# Substitutions in a nanobody designed against Rickettsia akari YbeY

The site on the endoribonuclease YbeY from Rickettsia akari posed a problem of mixed chemistry. A helix carrying both polar and hydrophobic side chains lay beside strands with nonpolar residues and an aspartate, so a binder had to cover greasy surface without stranding polar groups. All structures were computed, and each outcome reflects a prediction rather than a measured affinity.

Target sequence: MINVEIIKNYDKWREHKQINKSLIQKITQNILLRFNNFSKIKQFELSMLLTNTAEILTLNKQFRNIEKATNVLAFPSNELNWQDLYSKLEFLGDSDYMHLGDVAFCYEVIYNESCEQQKTFENHFIHLLIHSILHLIGFDHQNDTEAHIMENLEIEILSYFGISSPY

Starting nanobody: QVQLQESGGGLVQPGGSLRLSCAASGSTFSNFNFGWYRQDPGKGRELVALIIGGGFTLYAGSVKGRFTISRDNAKNTVYLEMSSLKPEDTAVYYCNALVVTENGDFEEFWGQGTQVTVSS

Structure prediction before any mutation:
């Protein structure tokens, strides 16, 4: 069971009825079910901020000392490693509960990127959501091999939801 | 312009609890994002907790699960509920208020700090 807490601090997000708890739960569950490591955990939590440039600037400045807006910021609650999800058959802890982390999305940056890339806002958001959840569970793109693994997984998940590759 | 005043610090035993308060006066309270920072002598300030807009919260890993930030817009006050306190939590705690202006610049305000000491 995935409990998603959503805070909408920018009214433009309310215009997108498709972007709701049900969508985010479905996508998150699809990702987690791909890895047997999560199979003993009964409840997951995910916190999400749907916001604007001003609040993203605040988060980036306060947490990373970077004075620049970005499309998404992910704050993992756990120190997970993607290699353990592929190369080891370990269940994560004995707990019935896991907080995945926190994710913040910037409406204006996402909107501008969707226009530049000729995508719907919703499809671009879904890609960024998948990307951020993969970060929360330990995926990264520090080198070409890691980037390729992560991008291929994103393409596969997007395809399941009927969205063409962004790459 | 906003002025911030912290209160609620003091001496507490390990495992104890404290509640810090940050009273804000001056400019419109609701426009600001608030944070708590802490500082050991001779070191830089460390972000402890942040509350954005209507209640999105983030915590430093060292305090997650033990500390809770909140705001009360009716009282123009930000709180930090601290539990399961450890000697490592000993520091001066500062309230921070931040807003991004229409020009994209940051307006940032700090309180004077309140001492928290965790010692047996």
């Amino acid at each position: 069971m995935i409990n998603v807490e959503i805070i909408k601090n920018y009214d433009k997000w309310r215009e997108h009825k498709q972007i709701n708890k049900s969508l985010i739960q479905k996508i998150t569950q699809n990702i987690l079910l791909r890895f047997n490591n999560f199979s003993k955990i009964k409840q997951f939590e995910l916190s999400m901020l749907l916001t604007n440039t001003a609040e993203i600037l605040t988060l980036n400045k306060q947490f990373r000392n970077i004075e620049k807006a970005t499309n998404v910021l992910a704050f993992p609650s756990n120190e997970l490693n993607w290699q353990d999800l592929y190369s080891k058959l370990e269940f994560l802890g004995d707990s019935d509960y896991m907080h995945l982390g926190d994710v913040a999305f910037c409406y204006e940056v996402i909107y501008n990127e969707s226009c530049e890339q000729q995508k719907t806002f919703e499809n671009h958001f879904i890609h960024l959501l998948i990307h951020s959840i993969l970060h929360l569970i330990g995926f990264d793109h520090q080198n070409d091999t890691e980037a390729h693994i992560m991008e291929n997984l994103e393409i596969e998940i997007l395809s399941y939801f009927g969205i063409s590759s962004p790459y | 312009q906003v002025q911030l005043q912290e209160s609620g610090g003091g001496l507490v035993q390990p495992g104890g609890s404290l509640r810090l308060s940050c009273a804000a006066s001056g400019s419109t309270f609701s426009n600001f994002n608030f944070g708590w920072y802490r500082q050991d002598p001779g070191k830089g300030r460390e972000l402890v907790a942040l509350i954005i807009g209507g209640g999105f919260t983030l915590y430093a890993g060292s305090v997650k699960g033990r500390f809770t930030i909140s705001r009360d817009n009716a009282k123009n006050t930000v709180y930090l509920e601290m539990s399961s306190l450890k000697p490592e939590d000993t520091a001066v705690y500062y309230c921070n208020a931040l807003v991004v202006t229409e020009n994209g610049d940051f307006e940032e305000f700090w309180g004077q700090g309140t001492q928290v000491t965790v010692s047996s």

Numbering runs sequentially along each chain, not by an antibody scheme. At the start, the nanobody's CDR2 reached the target's strands, while CDR1, CDR3 and several framework residues met the helix.

## Step 1: G54N, F56W, L58T and V100T

With these four substitutions, the nanobody was about as likely to bind as the starting design, by the model. In CDR2, N54 hydrogen-bonded to target N9, W56 to target S47 and T58 to target D102. In CDR3, T100 bonded to target T58. However, binder position 58 lost its packing against target L59 and F63, so gains and losses may have cancelled. None was kept.

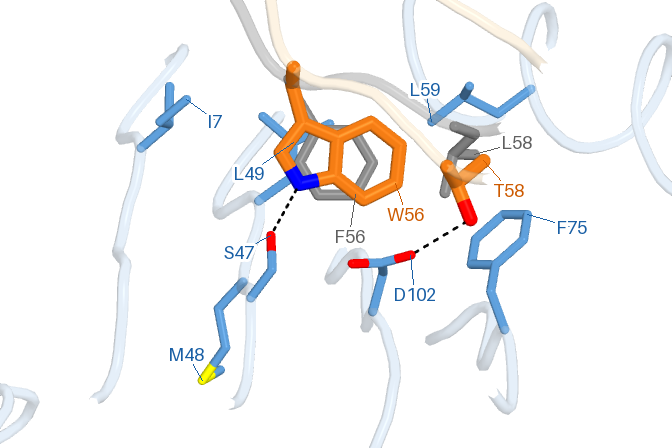
F56W and L58T near target I7, L49, L59, F75 and D102, with old side chains gray, new ones orange and target residues blue. In every panel, a dashed line is a polar contact in that particular model; the text counts only contacts that most of the models share.

## Step 2: E108L

E108L made binding less likely, by the model. The CDR3 glutamate had only grazed target K61 and Q62, and leucine made no lasting contact. Binder N96 also lost its hydrogen bond to target Q62, and binder V100 its packing on target L57. The acid may have offered a favorable charge near the lysine or helped position the loop. E108 stayed.

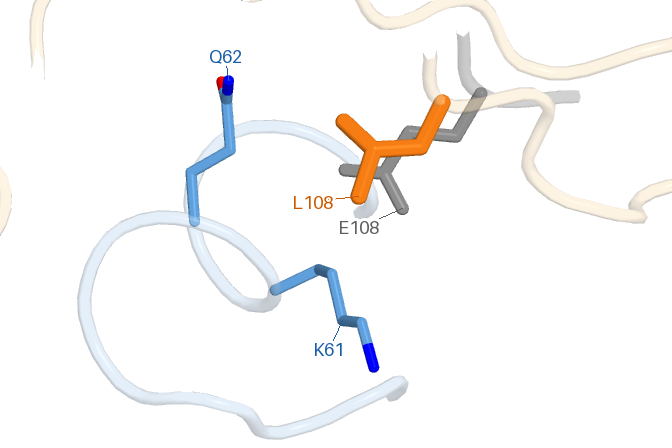
E108L beside target K61 and Q62.

## Step 3: E108Y

Tyrosine at the same position left the design far less likely to bind, by the model. No reliable complex emerged, so contacts could not explain the drop, although this substitution also removed the charge. It was discarded.

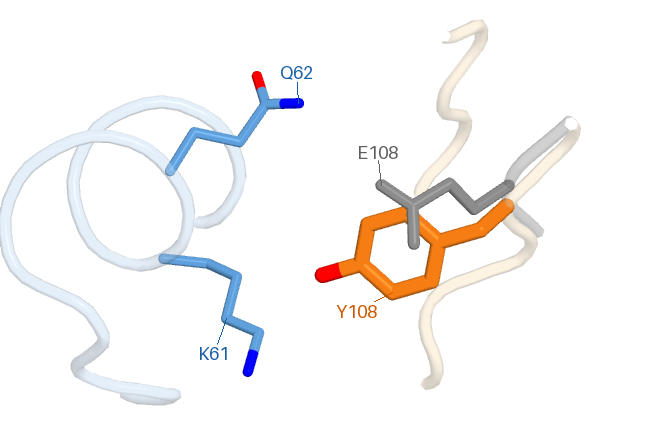
E108Y with target K61 and Q62.

## Step 4: F56T

The model rated F56T far less likely to bind. The CDR2 phenylalanine had rested against target I7, M48, L49 and D102, and the variant could not be placed with confidence. A small polar side chain probably covered too little of this largely hydrophobic patch. F56 was retained.

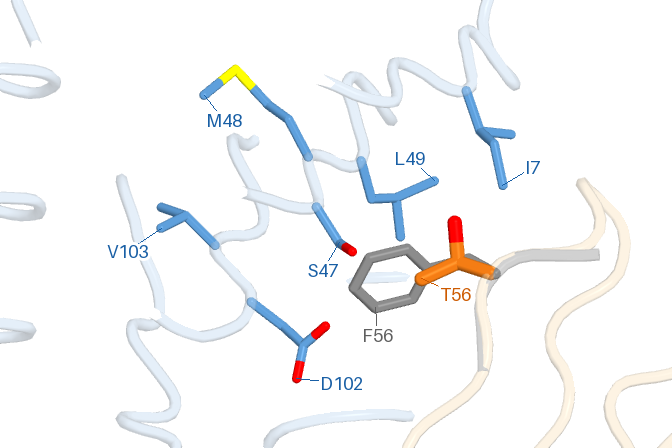
F56T laid onto the earlier design's pose, near target I7, M48, L49 and D102.

## Step 5: L50R

With L50R, the predicted chance of binding fell steeply. The CDR2 leucine had packed against target Q62 and F63, whereas arginine gave no dependable binding arrangement. A long, charged side chain was plausibly hard to bury there. L50 remained.

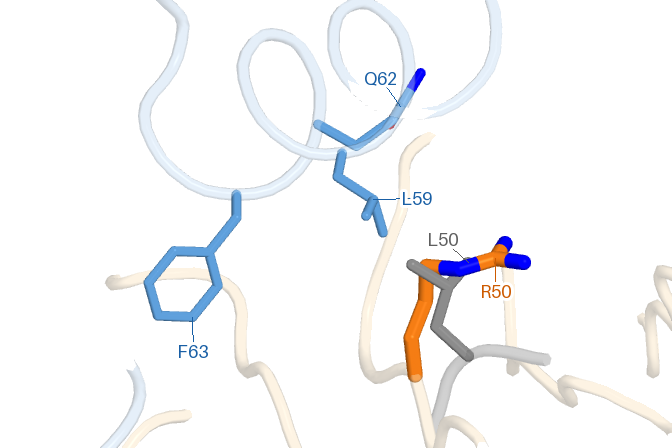
L50R near target L59, Q62 and F63.

## Step 6: N33D, L50F, F56T and Y59F

This combination was far less likely to bind, by the model, and its placement was uncertain. It altered binder N33, which had hydrogen-bonded to target T58, the packing residues L50 and F56, and binder Y59, which had brushed target F63. Since F56T alone had caused a large drop, the other three could not be judged. The starting design still led.

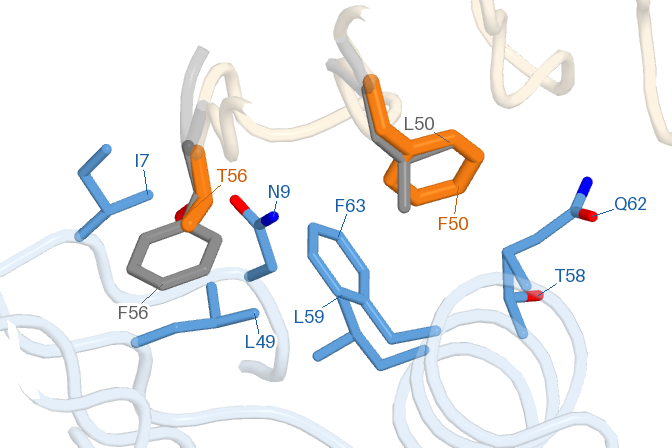
F56T and L50F laid onto the earlier design's pose, near target I7, L49, L59, Q62 and F63.

## Step 7: I52T, L98G, V100T and F106Y

Together, these substitutions made the nanobody more likely to bind, by the model. In CDR3, T100 kept valine's packing on target A54 and L57 while adding hydrogen bonds to target T58 and the A54 backbone. Threonine resembles valine in shape but carries a hydroxyl, which suits a partly polar helix. Binder Y106 packed against target T58, K61, Q62 and E67, with a backbone hydrogen bond to E67.

The two smaller replacements gave up contacts: binder T52 retained only target E55, and binder G98 scarcely reached target T58 and Q62. Meanwhile, binder N33 gained a hydrogen bond to target Q62, and Y37 one to its backbone. Closer polar pairing may have helped, but no substitution could take sole credit, and V100T had also appeared in the neutral first step. All four entered the best design so far.

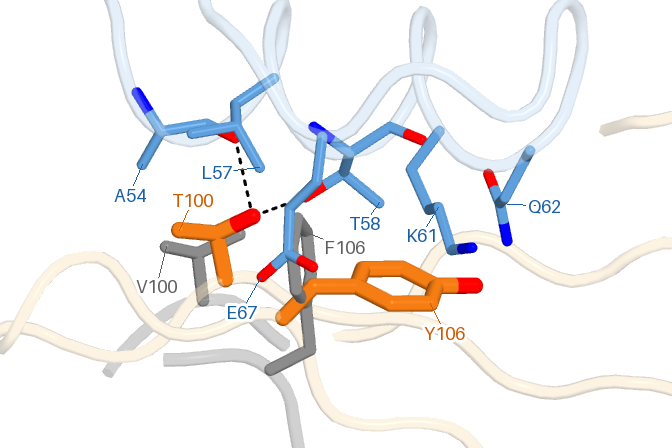
F106Y and V100T against target A54, L57, T58, K61, Q62 and E67.

## Step 8: G98N

G98N left the new design far less likely to bind, by the model. Glycine had sat at the edge of contact with target T58 and Q62, and asparagine yielded no trustworthy complex. Size alone seemed an incomplete explanation, since leucine had originally fitted here. G98 was kept.

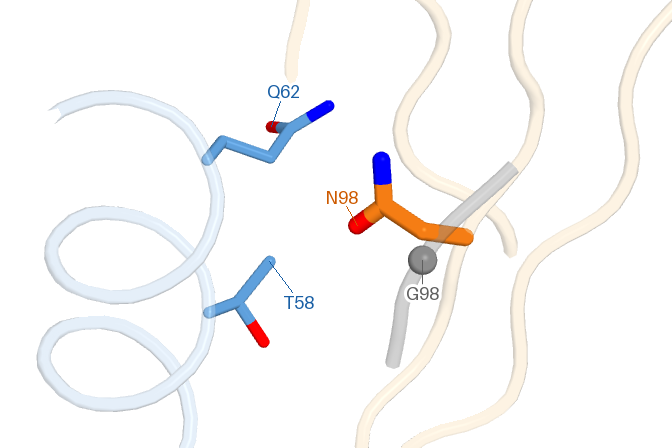
G98N beside target T58 and Q62.

## Step 9: G54S

Binding became more likely with G54S, by the model. The CDR2 glycine had only skimmed target I7 and N9, whereas serine packed against N9, and binder N33 gained a hydrogen bond to target E55. A small side chain may have filled a gap or steadied the loop. S54 joined the best design so far.

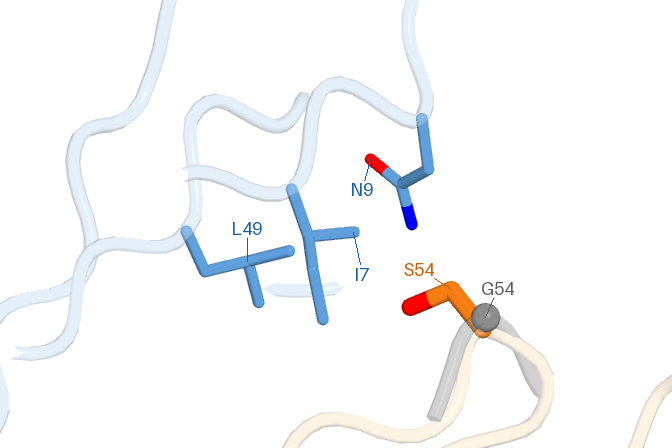
G54S near target I7, N9 and L49.

## Step 10: T57R

T57R left the predicted likelihood of binding essentially unchanged. Both side chains at this CDR2 position made only marginal contact with target D102, so the added positive charge found no salt bridge. The substitution was not adopted.

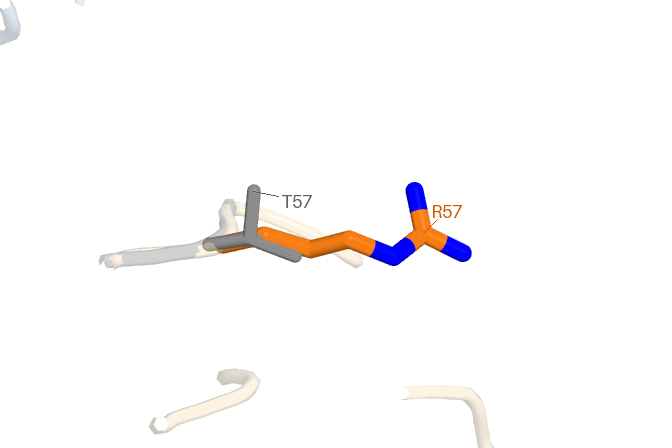
T57R, with no target residue close enough to be drawn.

## Step 11: T100Q

Glutamine at position 100 was far less likely to bind than the best design so far, by the model. It preserved packing on target A54 and L57 and a backbone hydrogen bond to target T58, but lost threonine's other bonds. Binder T52 and S54 bonded to target E55 in place of N33, evidently without compensating. The longer side chain probably could not put its polar group where the hydroxyl had been. T100 stayed.

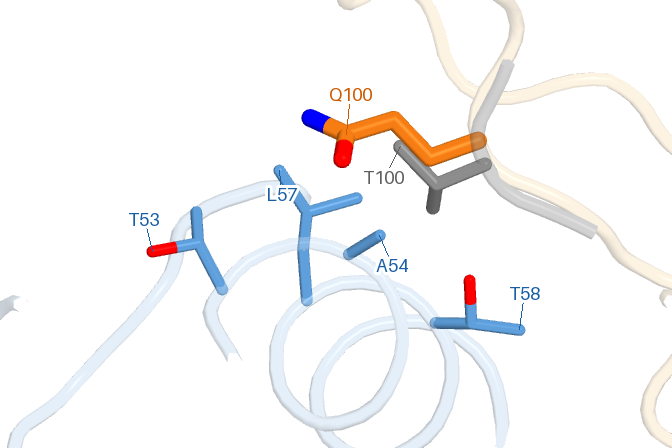
T100Q with target T53, A54, L57 and T58.

## Step 12: G98N

Tried with S54 present, G98N again made binding far less likely, by the model. Asparagine hardly touched target T58 and Q62. Although binder Y37, L47 and T52 gained contacts, N33 lost hydrogen bonds to target E55 and Q62, and T100 lost packing on target L57. The amide seemed to disturb its neighbors without finding a partner. Glycine was retained.

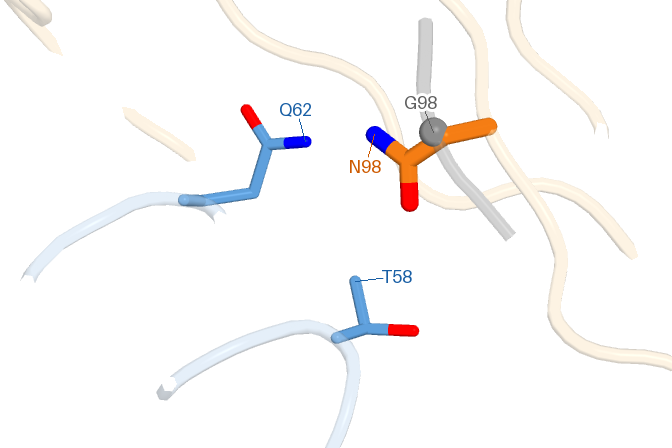
G98N near target T58 and Q62.

## Step 13: V99I

The model found V99I neither more nor less likely to bind. Valine and isoleucine at this CDR3 position both just brushed target T58, so the extra carbon apparently covered nothing useful. V99 remained.

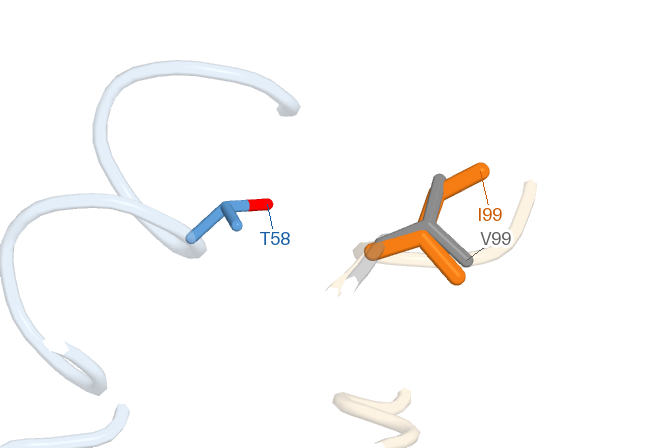
V99I beside target T58.

## Step 14: L58P

L58P raised the likelihood of binding, by the model. The CDR2 proline kept leucine's contacts with target F75 and D102 but released F63. Binder F56 gave up target S47 and gained packing on target L59, F75 and A104. Proline's compact, rigid ring may have let the phenylalanine settle into more hydrophobic surroundings. The gain came even though binder K64 lost its hydrogen bond to target S77 and its salt bridge to D102. P58 entered the best design so far.

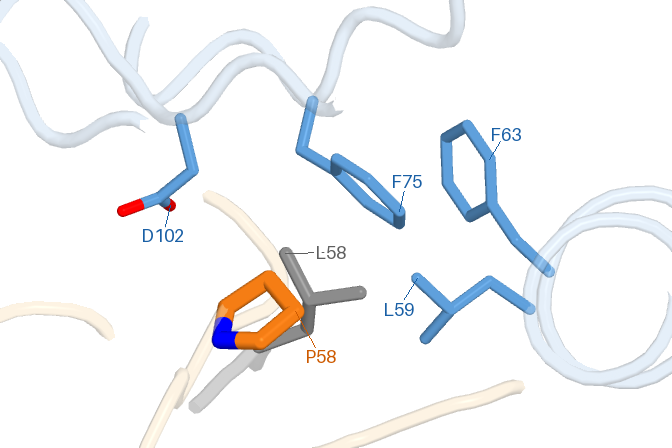
L58P among target L59, F63, F75 and D102.

## Step 15: E108Y

On this background, E108Y was far less likely to bind, by the model. Glutamate had lightly touched target K61, and tyrosine held no stable contact. So small a contact change did not explain the drop, though all the replacements tried here were consistent with a role for the charge. E108 was kept.

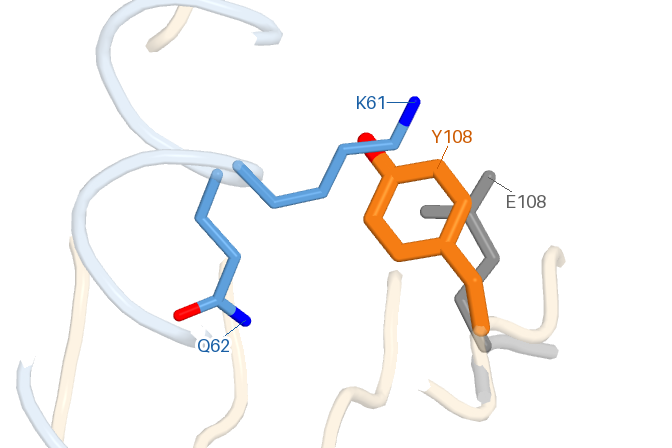
E108Y near target K61 and Q62.

## Step 16: G53S, P58L, G98A and V99I

These four substitutions lowered the chance of binding, by the model. Binder S53 grazed target E55, A98 packed on target Q62, and I99 remained peripheral. Restored binder L58 regained target F63, but F56 lost target L59 and F75 while picking up I7, and N33 lost a backbone hydrogen bond to target Q62. Undoing the proline was a plausible cause, though it was not isolated here. The set was dropped.

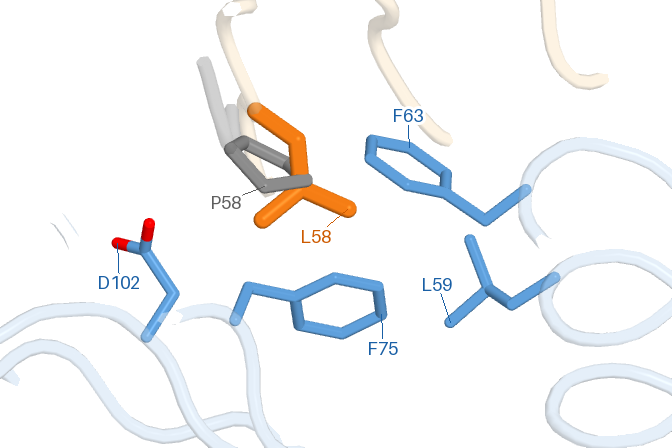
P58L with target L59, F63, F75 and D102.

## The resulting design

The best design overall came from step 14 and carried I52T, G54S, L58P, L98G, V100T and F106Y. By the model, it was far more likely to bind than the starting nanobody, and its interface was confidently predicted.

Final nanobody: QVQLQESGGGLVQPGGSLRLSCAASGSTFSNFNFGWYRQDPGKGRELVALITGSGFTPYAGSVKGRFTISRDNAKNTVYLEMSSLKPEDTAVYYCNAGVTTENGDYEEFWGQGTQVTVSS

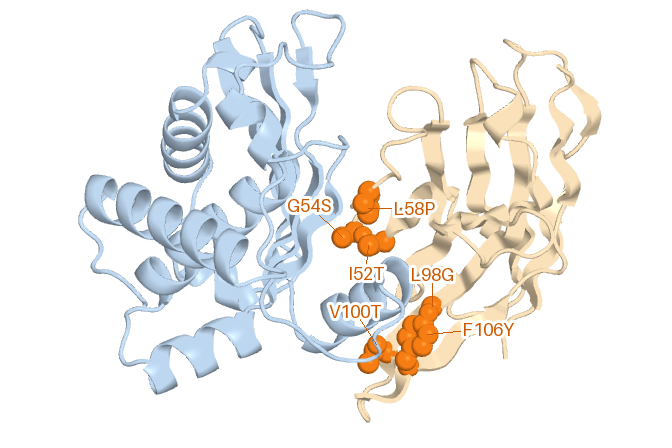
The whole final complex, with the target pale blue, the binder pale orange and side chains that differ from the start as orange spheres.

## What this target wants from a binder

On the strand side, the predictions favored a large aromatic at binder position 56, covering target M48, L49, L59, F75 and A104, supported by proline at 58 and serine at 54. Along the helix, they favored short polar side chains: binder T100 bonding to target A54 and T58, and N33 to target E55 and Q62. Binder Y37 and N96 also bonded to target Q62, while L47 and L50 supplied nonpolar packing on target F63 and Q62. Binder T52, G98 and Y106 were favored as part of a group, with the tyrosine lying across target K61 and E67.

The predictions argued against a small polar residue at binder position 56, arginine at 50, asparagine at 98, glutamine at 100, and leucine or tyrosine in place of E108, despite its slight contact. Enlarging the peripheral binder residues 57 and 99 brought no predicted benefit.